Target, a DUF3224 domain-containing protein from Actinomycetes: MTNTFTMRTWDEKVVSGPEDGPRYAHAHATFTYSGLIEGESACDYLLYYPGEGYTGSPQTAPGFERIEGSVDGRKGSFVIRHDVAYGADGIRGTFTVVEGSGTGELAGLSGTGTIGGVSETVNYTFDHRL

Starting binder, a nanobody numbered sequentially along its chain: QVQLQESGGGLVQAGGSLRLSCAASGRTLSIVTMGWFRQAPGKEREFVAAINWSIDITNYADSVKGRFTISRDNAKNTVYLQMNSLKPEDTAVYYCAASTTAPFRGPYEYWGQGTQVTVSS

Predicted starting complex, target first:
């Protein structure tokens, strides 16, 4: 079983700071999940670009993502909080299920996971409890 | 290790159209995102549009939505910017850029030399 999510849309705008300097951007993204998690999601990130302009520097992208579908065959929705950053090898980070966010068969869902990847398809791990 | 060459700039009347091209060479398999930026005299460089190298997921600046379209031809290692309904405010040097790590607004490691677009009223 390969645990991945794939980007479907990405709408990003600078919300504070100059376009070619240190700035924050809001990104609204949608993803499709496969593997342990199956379904569709919407995620809102706040991206930090610490360097000047659009040239390379590490950046952080905390965010919240609502996922609707299933976890290990149990249906519902839930929210995860991301703690992610870009590095030399793409995006890396962790996430935690927001307490109390699970619905349907996912009521009471808790857990944590990791993400990593370079392109529009990202690998994840998810260690969950119901 | 990635080289970018823009073409297609020029002088056009307001309301007109231009199509910019950006040919990539070198280690093109490492590209994740291609983008277009512009810089008018005395202004900061600003994002215009970006496209994922592998699939047709795009992002546009609000100022160009509905008028500009970014597209790609991976067989030619080329990205295009179709610019319609041009306004004098679109006058700028347009730069092609490539990222090997990030989806759309940065960071971009590789840049072309720029091509001038001038929109007369």
């Amino acid at each position: 079983m390969t645990n991945t999510f794939t980007m479907r849309t990405w709408d990003e705008k600078v919300v504070s700071g100059p376009e070619d300097g240190p700035r924050y951007a809001h990104a609204h993204a949608t993803f499709t999940y496969s593997g342990l998690i199956e379904g569709e999601s919407a995620c809102d990130y706040l991206l930090y670009y610490p360097g000047e302009g659009y040239t390379g520097s590490p950046q952080t992208a905390p965010g919240f993502e609502r996922i609707e579908g299933s976890v290990d065959g149990r249906k519902g929705s839930f929210v995860i909080r991301h703690d992610v950053a870009y590095g030399a090898d793409g995006i890396r980070g962790t996430f935690t299920v927001v307490e109390g966010s699970g619905t349907g068969e996912l009521a009471g869902l808790s857990g944590t996971g990791t993400i990593g990847g370079v392109s529009e398809t990202v690998n994840y791990t998810f260690d969950h409890r119901l | 290790q990635v080289q970018l060459q823009e073409s297609g700039g020029g002088l056009v009347q307001a309301g007109g159209s231009l199509r910019l091209s950006c040919a990539a060479s070198g280690r093109t398999l490492s590209i994740v995102t291609m983008g277009w930026f512009r810089q008018a005299p005395g202004k900061e460089r600003e994002f215009v549009a970006a496209i994922n190298w592998s699939i047709d997921i795009t992002n546009y600046a609000d100022s160009v939505k509905g008028r500009f379209t970014i597209s790609r031809d991976n067989a030619k290692n080329t990205v295009y910017l179709q610019m319609n309904s041009l306004k004098p405010e679109d006058t700028a040097v347009y730069y092609c850029a490539a990222s090997t790590t990030a989806p759309f607004r940065g960071p971009y490691e590789y840049w072309g030399q720029g091509t001038q677009v001038t929109v007369s009223s």

The site combines β-strands bearing the target's M7, W10 and Y86 with a loop around its Y54. The binder's CDR3 reaches both regions, CDR2 lies along target residues 7 to 10, and framework F37, F47 and W111 gather around the target's Y54. Acidic target residues, including E12 and E120, border these surfaces. Every structure here is computed, and every binding outcome is inferred from those models without measurement.

## Round 1: positions 104 and 108

F104L and Y108F, both in CDR3, give a poorer predicted binder than the start, which remains the incumbent. Binder F104 rests against the target's M7 and W10, while Y108 makes a backbone-to-backbone hydrogen bond with the target's Y54. The variant has no reliable pose, so the effects of losing a ring and losing a hydroxyl cannot be separated.

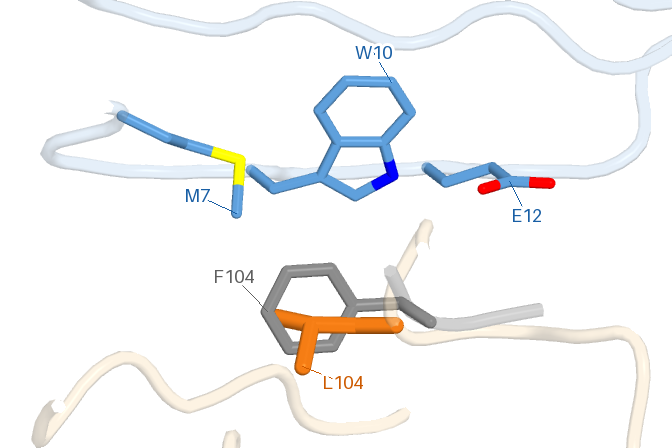
F104L beside target M7, W10 and E12, with the old side chain gray, the new one orange and target residues blue. The close-ups each come from a single predicted structure, whose polar contacts are dashed; only those that persist from model to model count as bonds in the text.

## Round 2: position 52

N52M in CDR2 is predicted to boost binding and is carried forward. The asparagine's hydrogen bond to the target's E120 gives way to methionine packing against the same residue, while binder F104 loses touch with target M7. That polar bond appears dispensable, and a longer, nonpolar side chain may fit this edge better.

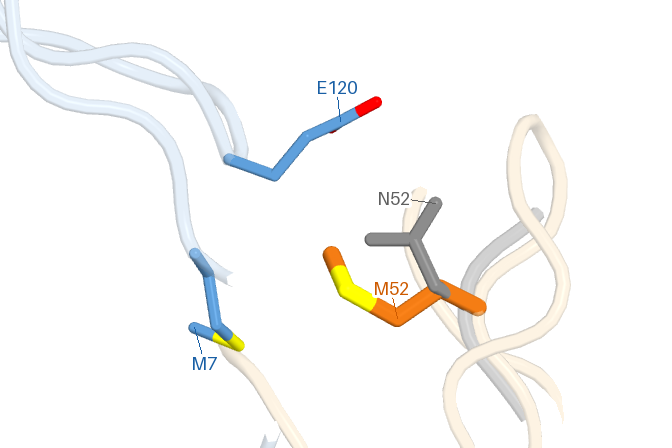
N52M with target M7 and E120.

## Round 3: positions 101 and 106

With T101V and G106Y in CDR3, predicted affinity is much lower, and the incumbent stands. Binder T101 only grazes target Y86 and V118, and G106 lies lightly against Y49 and the Y54 loop. No dependable pose emerges. Glycine may be needed for its small size or backbone freedom, although the valine could also be responsible.

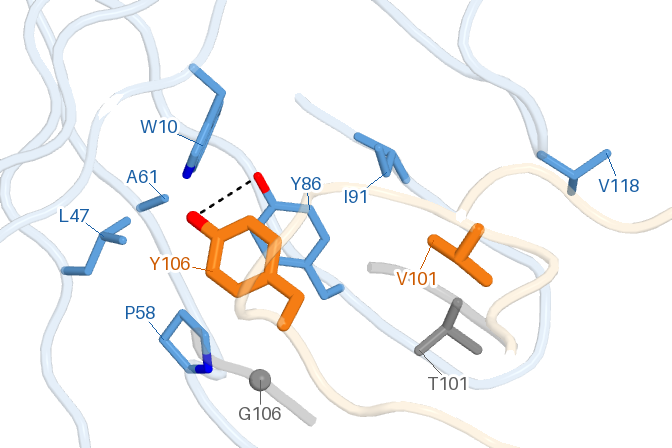
G106Y and T101V near target W10, L47, P58 and Y86.

## Round 4: positions 102 and 107

A102W and P107Y in CDR3 make a far better predicted binder, the new incumbent. Where alanine meets only the target's Y86, tryptophan reaches M7, W10, Y86, I91, S119 and V122. Tyrosine keeps the proline's contacts with target T55, G56 and S57, adds neighbors including Y49 and Y54, and hydrogen-bonds to the G51 backbone. Binder M52 also shifts from target E120 to W10.

Both rings plausibly bury surface that the smaller residues leave uncovered, but their separate contributions are unknown.

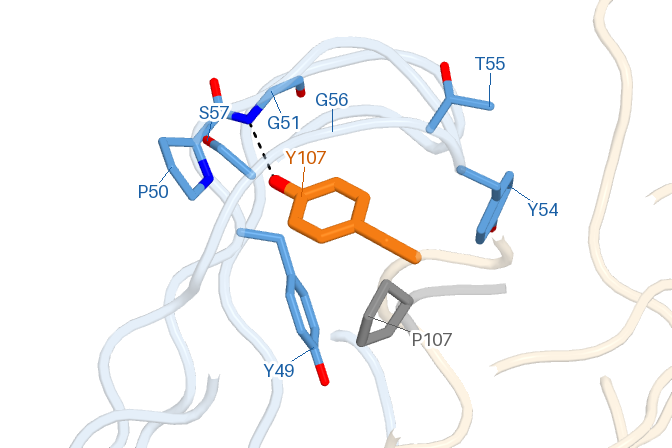
P107Y against target Y49, G51 and the Y54 loop.

## Round 5: position 103

P103H is expected to hurt binding and is set aside. This CDR3 proline nestles against the target's W10, L47, Y49 and Y86, whereas histidine makes only glancing contacts. A compact, nonpolar ring seems to suit this hydrophobic patch, and it may also stiffen the binder's loop.

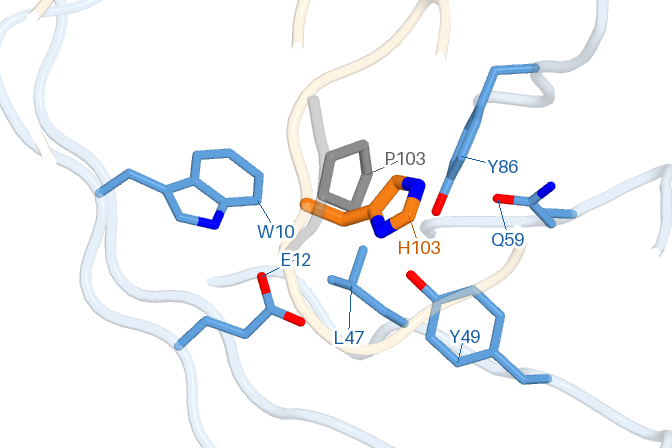
P103H among target W10, L47, Y49 and Y86.

## Round 6: positions 52 and 104

Predicted affinity is higher with M52Y and F104M, and both join the incumbent. Tyrosine covers the target's M7 and W10, as methionine does before it. Binder M104 keeps the phenylalanine's contact with target W10 and its backbone hydrogen bond to E12, but no longer packs against E12. Framework R45 and F47 gain backbone hydrogen bonds to target Y54. The local contacts differ too little to explain the gain.

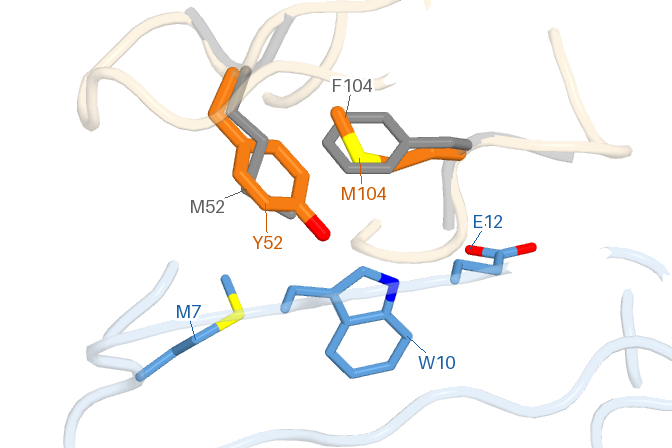
F104M and M52Y around target M7, W10 and E12.

## Round 7: positions 52 and 108

Y52R with Y108F is predicted to diminish binding, so neither is kept. Arginine forms a salt bridge with the target's E120 and still touches M7, but gives up W10. Binder F108 preserves the backbone bond to target Y54, while Y107 and E109 lose their contacts with target A88. An exposed salt bridge may be poor compensation for lost packing, though either change could be the cause.

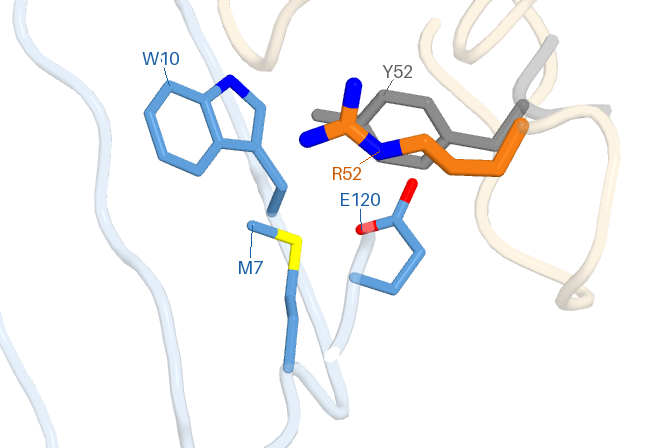
Y52R with target M7, W10 and E120.

## Round 8: positions 105 and 106

R105N and G106F yield a much poorer predicted binder, leaving the incumbent in place. In CDR3, R105 lies against the target's E12 and hydrogen-bonds to it through the backbone, while G106 skims the Y54 loop. The variant cannot be placed with confidence. It both removes a positive charge beside an acid and, like round 3, puts a ring where there may be little room.

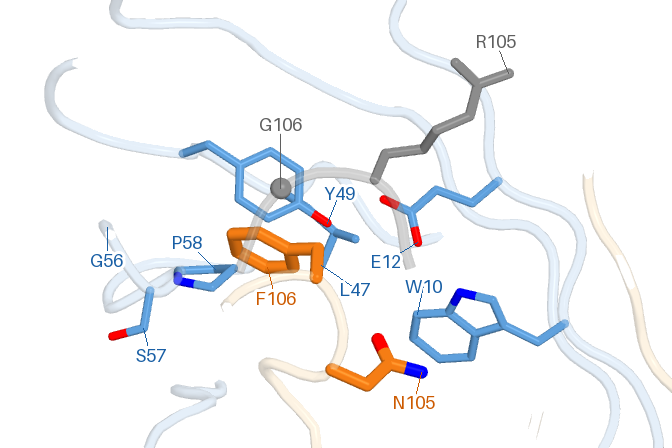
G106F and R105N, overlaid on the earlier design's pose, near target E12, Y49 and G56.

## Round 9: positions 102 and 105

W102V and R105K are expected to hurt badly and are dropped. The incumbent's W102 sits among the target's F5, M7, W10, F31, Y86, I91 and V122, and hydrogen-bonds to the S119 backbone. Valine can neither span that pocket nor offer a side-chain donor. Lysine retains the charge beside target E12, making valine the likelier cause, but there is no trustworthy pose to check.

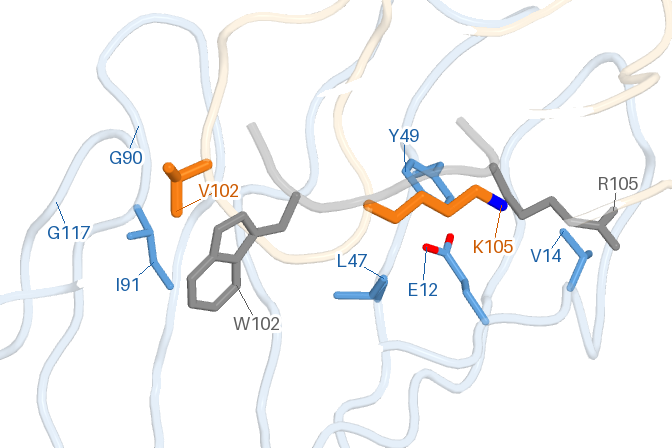
W102V and R105K, overlaid on the earlier design's pose, near target E12, Y49 and I91.

## Round 10: positions 55 and 108

I55L and Y108E sharply lower predicted affinity, and the incumbent holds. Binder I55, in CDR2, merely brushes the target's M7, R8 and E120, so leucine looks a mild substitution. Glutamate replaces an aromatic ring with a charge where CDR3 pairs with target Y54. That seems more disruptive, though the model settles on no clear pose.

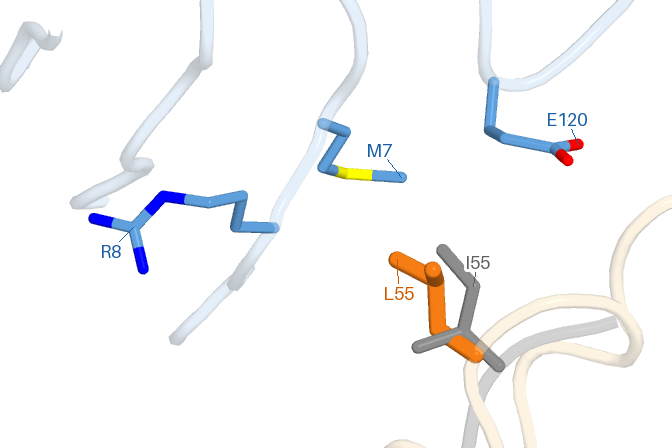
I55L, overlaid on the earlier design's pose, beside target M7, R8 and E120.

## Round 11: positions 106 and 107

G106P with Y107F is predicted to diminish binding greatly and is not retained. The incumbent's Y107 now lies against target Y49, T55, G56, S57 and G87, hydrogen-bonding to the A88 backbone. Phenylalanine lacks the hydroxyl, and proline restricts a previously flexible backbone. Either could account for the absence of a credible pose.

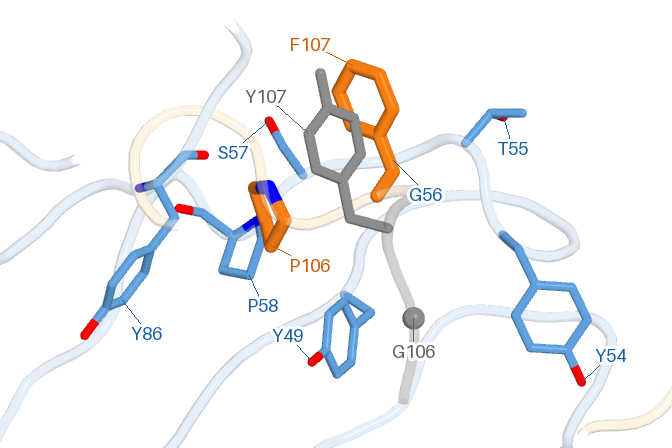
Y107F and G106P, overlaid on the earlier design's pose, beside target Y49 and the Y54 loop.

## Round 12: position 108

Y108W alone makes a far poorer predicted binder and is discarded. The backbone bond to the target's Y54 disappears, and tryptophan finds no stable contact. Framework F37 also leaves target Y54, while CDR2 gains contacts with E120. The bulkier ring may shift the whole binder, suggesting that a side chain can matter even where the backbone makes the contact.

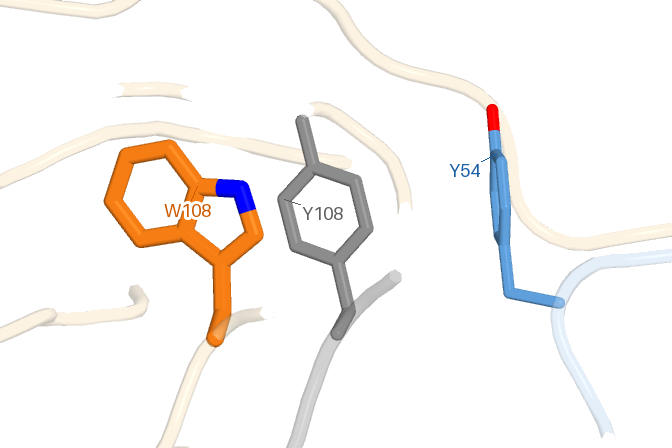
Y108W beside target Y54.

## Round 13: positions 52 and 102

Predicted affinity is far lower with Y52R and W102F, so the incumbent stays. Arginine again pairs with the target's E120, this time leaving both M7 and W10. Phenylalanine touches only target Y86, I91 and S119, and loses the tryptophan's hydrogen bond. Together the changes give up much of the hydrophobic packing, which probably outweighs the salt bridge.

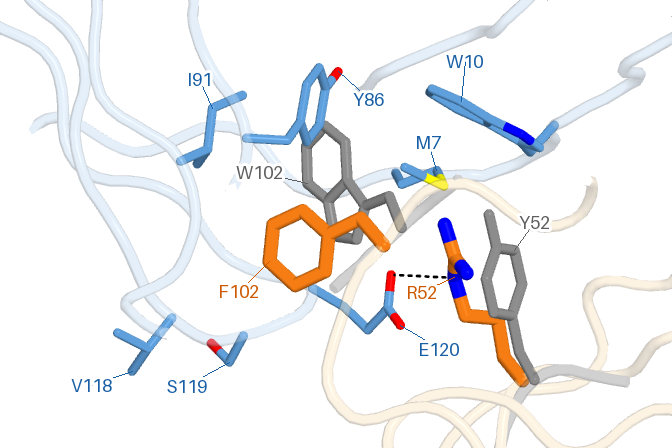
W102F and Y52R among target M7, W10, Y86, I91 and E120.

## Round 14: positions 57 and 105

I57T and R105P are expected to hurt severely and go no further. Threonine shortens the CDR2 side chain resting on the target's T9. Proline removes both the charge and the backbone NH beside target E12. With no convincing pose, neither loss can be singled out.

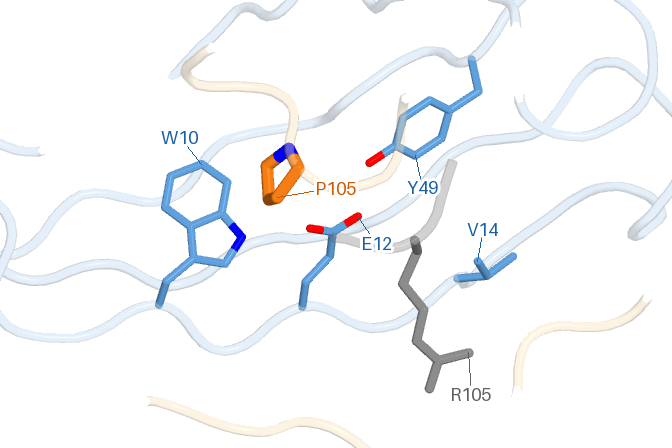
R105P, overlaid on the earlier design's pose, near target W10, E12 and V14.

## Round 15: positions 102 and 108

W102I with Y108L gives a much poorer predicted binder, and the incumbent is unchanged. Smaller aliphatic groups replace the rings in the pocket by target W10 and at the pairing with target Y54. The pose is unresolved, but the result fits the idea that hydrophobicity needs the appropriate size and shape.

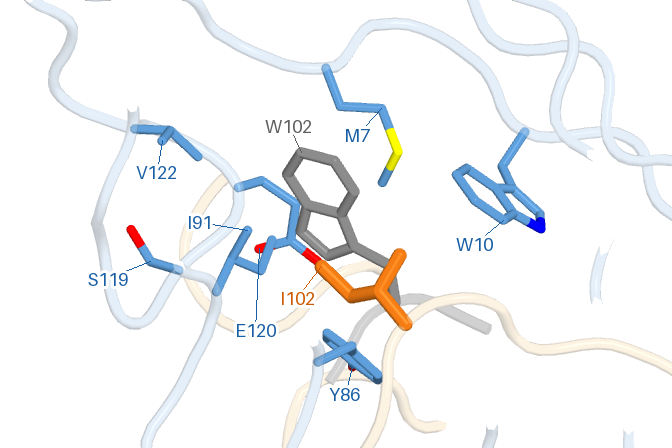
W102I amid target M7, W10, Y86, I91 and V122.

## Round 16: positions 55 and 104

I55H and M104H are predicted to diminish binding steeply and are passed over. Binder H55 gains packing against the target's E120. H104 moves to target Y86, abandoning W10 and the backbone bond to E12, and binder W102 loses its bond to target S119. A polar ring at 104 may unsettle CDR3, although its effect is not isolated.

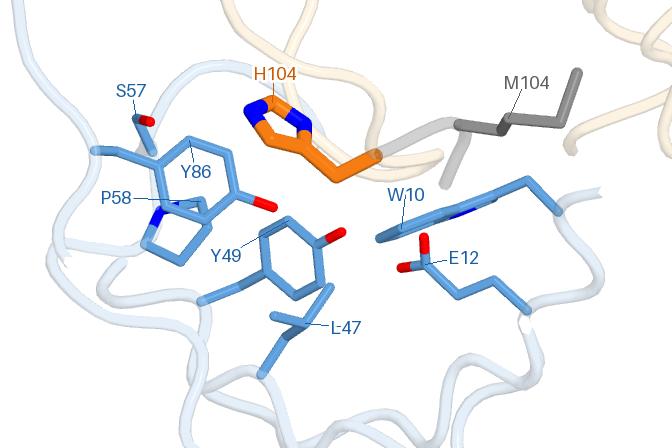
M104H near target W10, E12 and Y86.

## Round 17: position 105

With R105E alone, predicted affinity is much lower, and the incumbent remains. No reliable pose replaces the arginine's contacts with the target's E12. Repulsion between neighboring acids is plausible. So is loss of the arginine's shape, since the asparagine, lysine and proline variants also fare badly, though each carries a second change.

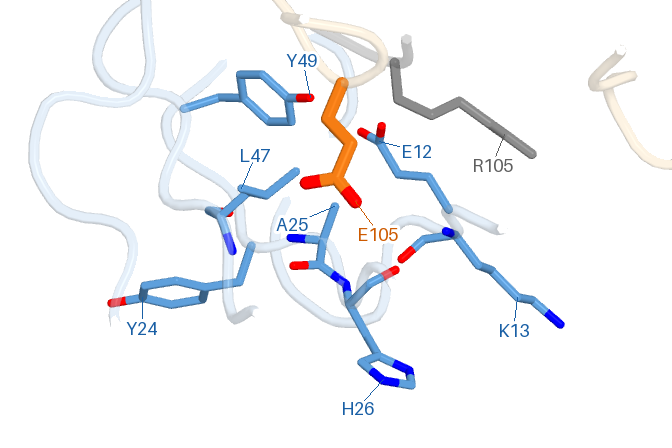
R105E, overlaid on the earlier design's pose, near target E12, K13 and H26.

## What the target favors

The best design is the round 6 incumbent, carrying N52Y, A102W, F104M and P107Y. It is a far better predicted binder than the start, with a confidently modelled interface.

Final sequence: QVQLQESGGGLVQAGGSLRLSCAASGRTLSIVTMGWFRQAPGKEREFVAAIYWSIDITNYADSVKGRFTISRDNAKNTVYLQMNSLKPEDTAVYYCAASTTWPMRGYYEYWGQGTQVTVSS

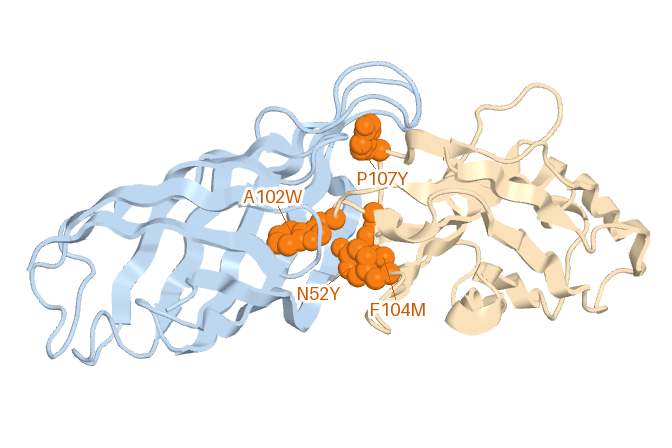
The final complex, with the target pale blue, the binder pale orange and side chains that differ from the start as orange spheres.

The predictions favor a CDR3 that fills the target's hydrophobic pocket and covers its Y54 loop. Binder W102 supplies a large ring among target M7, W10, Y86 and I91, while compact P103 fits against L47 and Y49. Uncharged, largely nonpolar side chains at binder 52 and 104, here tyrosine and methionine, cover target W10, and R105 sits beside target E12. Binder Y107 spreads over the loop, and Y108 joins framework F37, R45, F47 and W111 in holding target Y54.

Single changes argue against histidine at binder 103, glutamate at 105 and tryptophan at 108. Paired changes, with less certainty, argue against shrinking W102, replacing G106, putting histidine at 104, or trading packing at 52 for a salt bridge to the target's E120.